Side chain replacements in a nanobody against a DUF3237 protein

The target is a DUF3237 domain-containing protein from Oscillospiraceae, possibly just one domain of it. Its site spans several strands and neighbouring loops, mixing hydrophobic and charged side chains.

Target sequence: MTELIVTINVTTYDAYMFDSENSRVVMIPFSGVAEGNYFAGKTIADGIDTQITAGGSFTLSARYMLEGTDRSGEKCRLFIENNGTSLDNCVPKIYTDSKELAFLESARLTADVECVANGVVVRIYMHS

Starting nanobody: EVQLVESGGGLVQAGGSLRLSCVASGIKVSKLAIAWYRQPPGNERDWVATIIAASTIYADSVKGRFTVSRDNAKNTLYLQMNSLEPEDTATYYCWDISRDIWGQGTLVTVSS

Here is the predicted structure of the unmutated complex.
Amino acid sequence: MTELIVTINVTTYDAYMFDSENSRVVMIPFSGVAEGNYFAGKTIADGIDTQITAGGSFTLSARYMLEGTDRSGEKCRLFIENNGTSLDNCVPKIYTDSKELAFLESARLTADVECVANGVVVRIYMHS
Amino acid sequence: EVQLVESGGGLVQAGGSLRLSCVASGIKVSKLAIAWYRQPPGNERDWVATIIAASTIYADSVKGRFTVSRDNAKNTLYLQMNSLEPEDTATYYCWDISRDIWGQGTLVTVSS
């Protein structure tokens, strides 16, 4: 059973990088607007997506905090760390101060990341 | 299987413009982190530009002259090259960063 938890419309900003003999590192600041049945909100500061190519492999890790409301209408925050080996192979973790959404901290989650003109659309799914 | 095919290379006068295409197959271009590289004759490959999501990063030598864009409907990445200089002469490649997959390249020659 797969259920959509949240859709996050992400706007990316100018990125920073270096490229060396041993590694390539790209750091991408972004902001996001989340919507869905479980949570709606916005990033409270720029998130950072860090992408590293080293040792013949590629990884990405995005970390960001959103503030908004849960299904009960209560104000809350989500912290999301999305880790992956490609945009189509990402595993997010969610932490929250919402009692309504606390089940997400132990949920089996996946994220679908799709590039669009001004950033990405992130869809986070729970699997049971 | 993911494949990338570059096209649009050719001979152009210094100061001119050219647009390169990188057509993806086996995956949607909206799912790719892609870089453009170039290999001048007799030299190593040099990084040109990267597009990840909507974030674009350019090598200092091309900043302000080259623009990378993504067209999801055509499953294509573009490299728009303006104000071309003879030093831009190279074979241009697109590279799927996460899968380490390269296209076969397209030759750009800039004459003085």

Residues are numbered sequentially along each chain, without an antibody numbering scheme. All structures and binding outcomes here are computed, and none is measured. Each trial is compared with the parent, the best design so far.

When you put S30->Y into the binder's CDR1, predicted affinity falls. Serine rests against target C115, and their backbones share a hydrogen bond. Tyrosine keeps both contacts and adds packing on target E114. Nothing visibly breaks, so the contacts do not explain the loss.

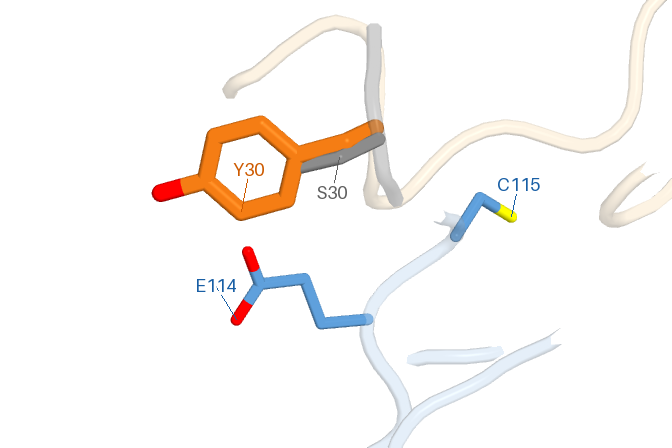
S30->Y beside target E114 and C115, with the old side chain gray, the new one orange and target residues blue. Throughout, dashed lines are the polar contacts of just the one model drawn; a bond that most other predictions lack is treated as absent in the text.

Together, A53->I in CDR2 and R99->N in CDR3 are a large loss for predicted binding. Alanine only grazes target T12, C115, G119 and V120, whereas isoleucine presses on T12, L87, G119 and V120. Neutral asparagine gives up arginine's salt bridge to target D88 and finds no lasting partner. Either replacement could be responsible.

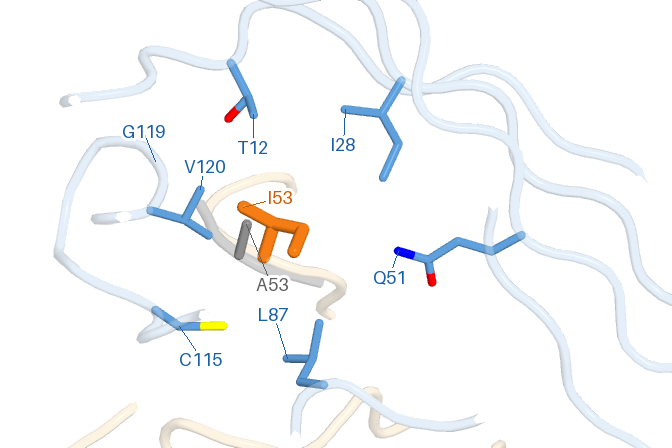
A53->I among target T12, L87, C115, G119 and V120.

Introducing A53->G and I57->F into CDR2 keeps modelled affinity about level. Glycine only brushes target C115 and V120. Phenylalanine retains isoleucine's packing on target A15 and M17 and also reaches Y16 and V26. However, binder I52 leaves target I28, and binder S55 loses a hydrogen bond to target T12. The parent stays.

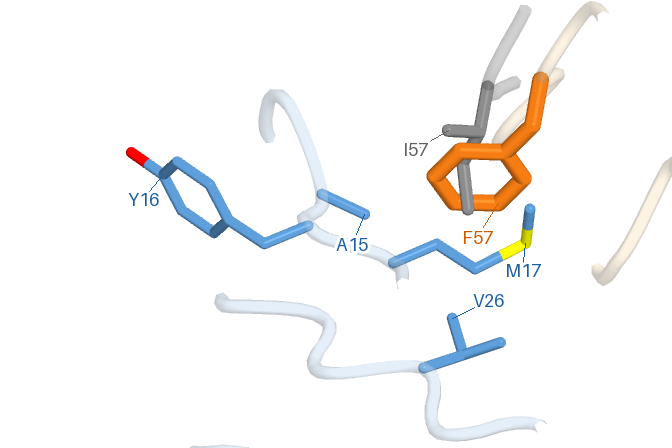
I57->F with target A15, Y16, M17 and V26.

When you put A54->Y into CDR2, expected affinity holds. Alanine lies against target N118, and the ring extends this to G119. Binder S30 and K31 gain contacts with target E114, while hydrogen bonds to target V113 and T12 disappear. The changes may cancel, and the replacement is not kept.

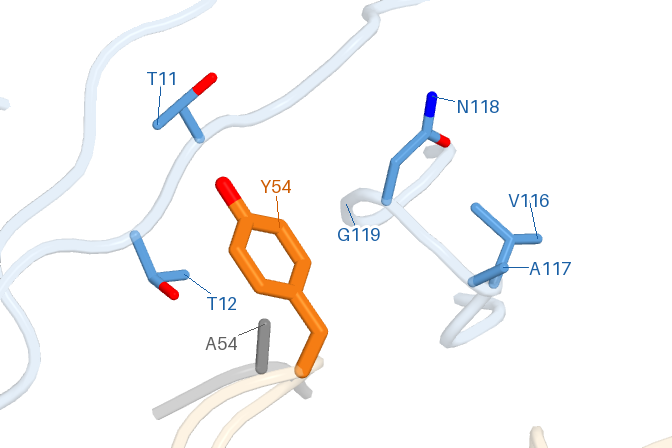
A54->Y near target T12, N118 and G119.

A53->G alone is a gain for predicted binding. Like alanine, glycine hardly meets target C115, G119 and V120, and binder S30 even stops packing on C115. Removing the methyl group may let CDR2 settle more comfortably against the target. The result also suggests that F57 offset this benefit in the earlier pair. G53 is carried forward.

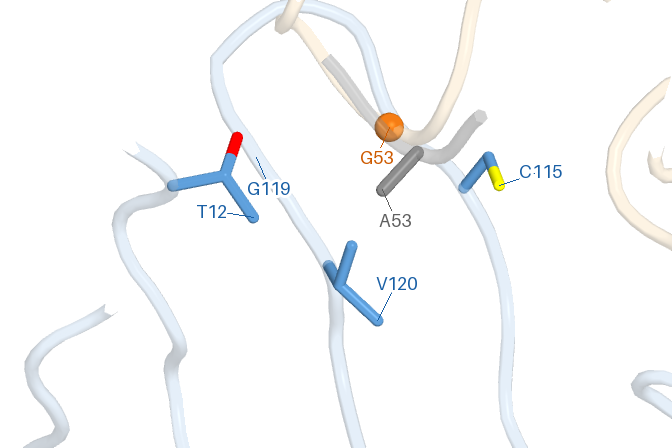
A53->G facing target T12, C115, G119 and V120.

Introducing S30->Y into this new parent sharply lowers predicted affinity. Serine has its backbone hydrogen bond to target C115, but the tyrosine variant cannot be placed reliably on the target, so there are no new contacts to read. Tyrosine has now fared poorly with either alanine or glycine at binder position 53.

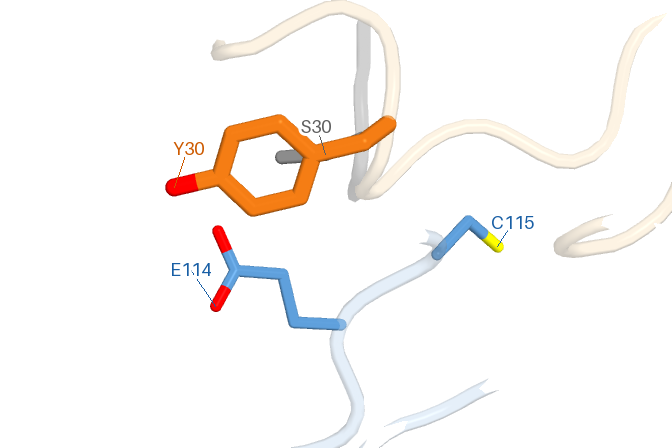
S30->Y laid onto the parent's pose, beside target E114 and C115.

When you put S30->Y and the CDR3 replacement S98->M in together, predicted affinity falls steeply. In the parent, S30 bonds to target C115 and S98 sits against target F58 and S86. The variant again has no trustworthy binding arrangement. Tyrosine alone already does this, so we learn only that methionine does not rescue it.

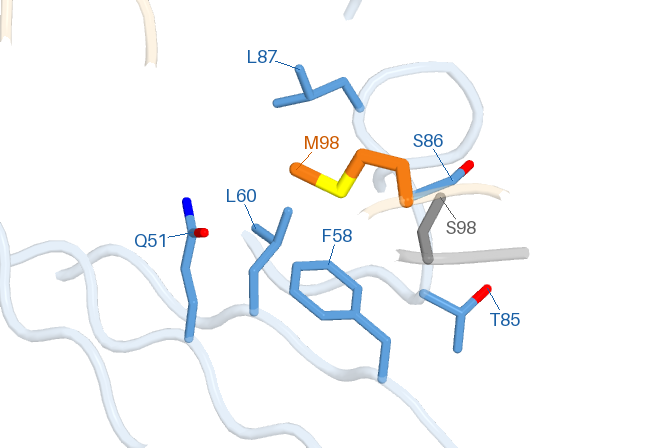
S98->M near target F58, T85 and S86.

The pair G53->Q and S98->P is a loss for computed binding. Where glycine makes little contact, glutamine hydrogen-bonds to target D49 and packs on C115 and V120. Proline keeps serine's contacts with target F58 and S86. Meanwhile, hydrogen bonds from binder S55 to target T12 and from binder N72 to the target C115 backbone vanish. Glutamine may displace its neighbours, but proline's share is unknown.

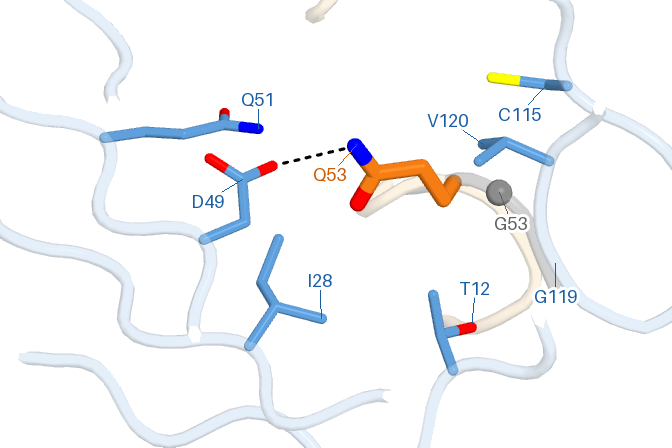
G53->Q among target T12, D49, C115 and V120.

Introducing I57->L into CDR2 raises predicted affinity. Both side chains lie on target A15 and M17, and in CDR3, binder I97 now also meets target T53. Leucine is as large and hydrophobic as isoleucine, so a subtle difference in fit may be at work. L57 joins G53 in the parent.

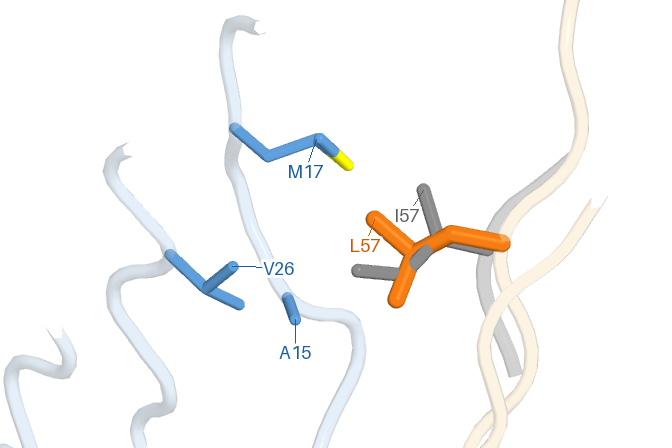
I57->L with target A15, M17 and V26.

When you put G53->D into the binder, modelled affinity drops sharply. Glycine leaves this space nearly empty, while aspartate packs on target V120 and brings its negative charge close to target D49. Binder S30 and Y37 lose hydrogen bonds to target E114 and D19, and binder A33 leaves target F58. Repulsion probably compounds the cost of added bulk.

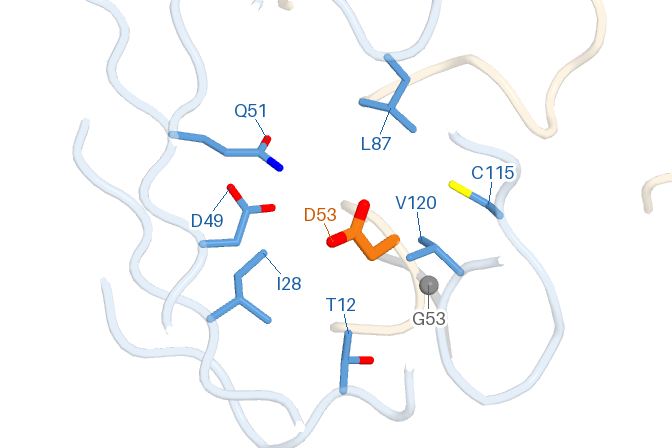
G53->D near target D49, Q51 and V120.

S98->V is a large loss for predicted binding. Valine touches target F58 and S86, just as serine does, but other contacts shift. Binder S30 leaves target E114 and binder A33 leaves target F58, while binder K31, I52 and L57 find new partners. A branched side chain may be too wide here, nudging the nanobody into a poorer fit.

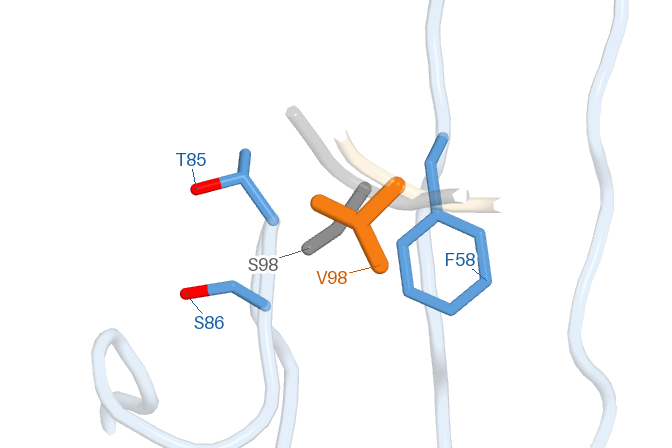
S98->V against target F58, T85 and S86.

Introducing S30->G and S98->A together raises expected affinity. Glycine gives up serine's hydrogen bond and packing with target E114 but preserves the backbone bond to C115. Alanine still rests on target F58 and S86, without a hydroxyl group to accommodate beside the aromatic ring. Smaller residues may allow a closer approach, though neither can be credited separately. Both enter the parent.

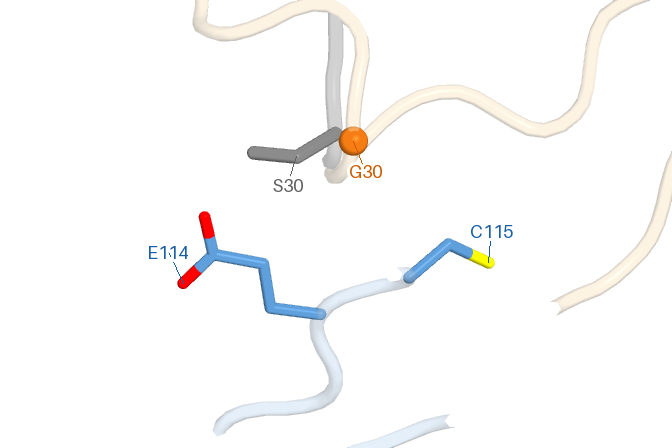
S30->G beside target E114 and C115.

When you put G53->I into the binder, predicted affinity falls a long way. Glycine's faint contacts give way to packing on target T12, L87, G119 and V120. Binder K31 shifts from target E114 toward D88 and V113, binder A33 leaves target F58, and binder Y37 loses its hydrogen bond to target D19. Isoleucine seems to act as a wedge. It is costly even with R99 intact, so the earlier pairing cannot tell us what R99->N costs.

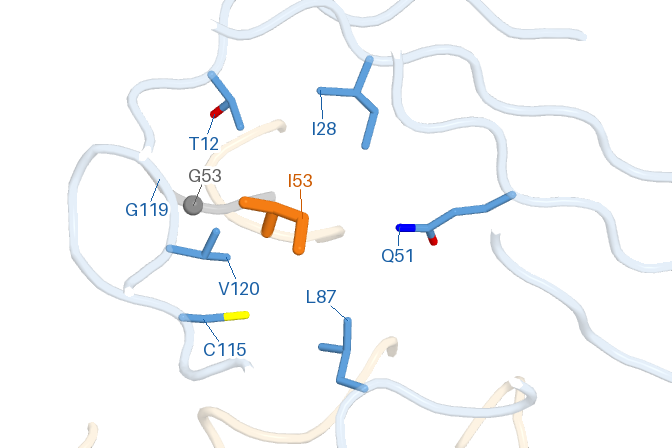
G53->I among target T12, L87, G119 and V120.

G30->N is a large loss for modelled binding. Asparagine retains glycine's backbone bond to target C115, packs on that residue and adds a hydrogen bond to target E114. Binder I52 gains packing too, but binder K31, A33 and Y37 lose theirs on target E114, F58 and D19, respectively. As with tyrosine, extra local contact brings no benefit, perhaps because a larger side chain disturbs how CDR1 lies.

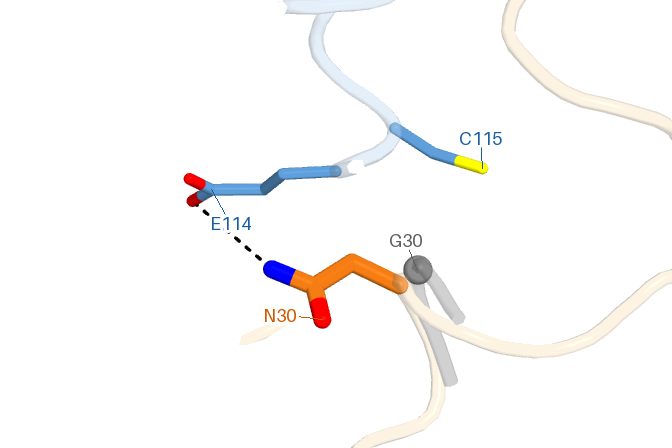
G30->N beside target E114 and C115.

Introducing L57->V leaves predicted affinity about the same. The shorter side chain still covers target A15 and M17, so this patch apparently accepts either residue. Valine branches near the backbone as isoleucine does, so branching alone cannot explain leucine's earlier advantage. The parent keeps L57.

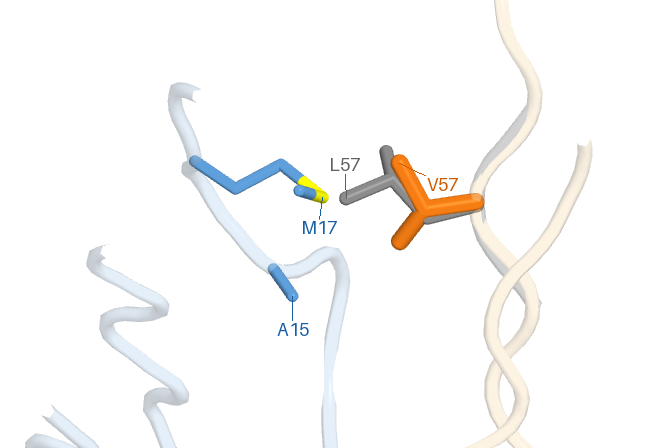
L57->V on target A15 and M17.

When you put I97->P into CDR3, computed affinity holds. Isoleucine touches target T53 and F58, while proline touches only F58. Binder W95 picks up the contact with target T53, which may compensate. The parent keeps I97.

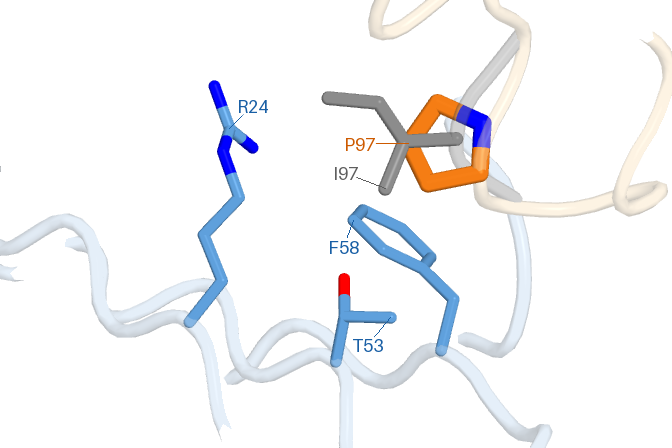
I97->P near target R24, T53 and F58.

The best design overall carries S30->G, A53->G, I57->L and S98->A. It is predicted to bind far better than the starting nanobody, and its modelled interface is a confident one.

Final nanobody: EVQLVESGGGLVQAGGSLRLSCVASGIKVGKLAIAWYRQPPGNERDWVATIIGASTLYADSVKGRFTVSRDNAKNTLYLQMNSLEPEDTATYYCWDIARDIWGQGTLVTVSS

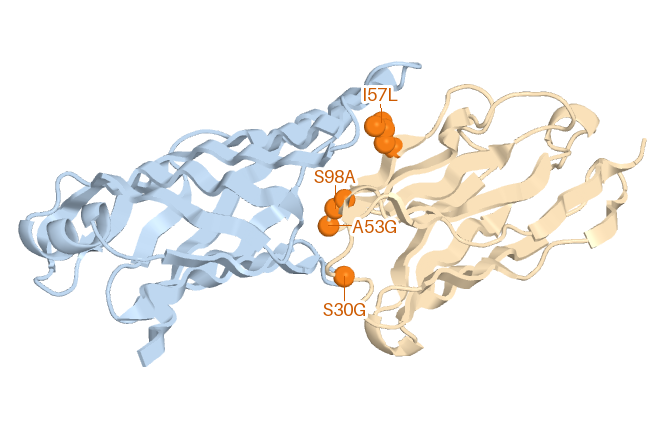
The final complex, with the target pale blue, the binder pale orange and the side chains that differ from the start as orange spheres.

Against this target, the predictions favor a compact binder surface held by polar anchors. Binder K31 and R99 form salt bridges with target D112 and D88. Binder Y37 hydrogen-bonds to target D19 and R24, binder T50 to R24, and binder S55 to target T12 and Y13. Binder G30, N72 and R70 bond to the target backbone at C115 and V116. Most of these anchors are never replaced, so their importance is inferred from the structure.

For packing, the predictions favor leucine or valine at binder position 57 over target A15 and M17, with binder W47 also on M17 and binder I52 on target I28. Target F58 accepts isoleucine or proline at binder position 97, with alanine beside it at 98. Binder position 54 tolerates alanine or tyrosine.

Above all, they favor glycine at binder position 53 and, as tested together, glycine at 30 with alanine at 98. They disfavor bulk at 53, an acid near target D49, tyrosine or asparagine at 30, and valine at 98. At these positions, leaving room appears to matter more than adding contacts.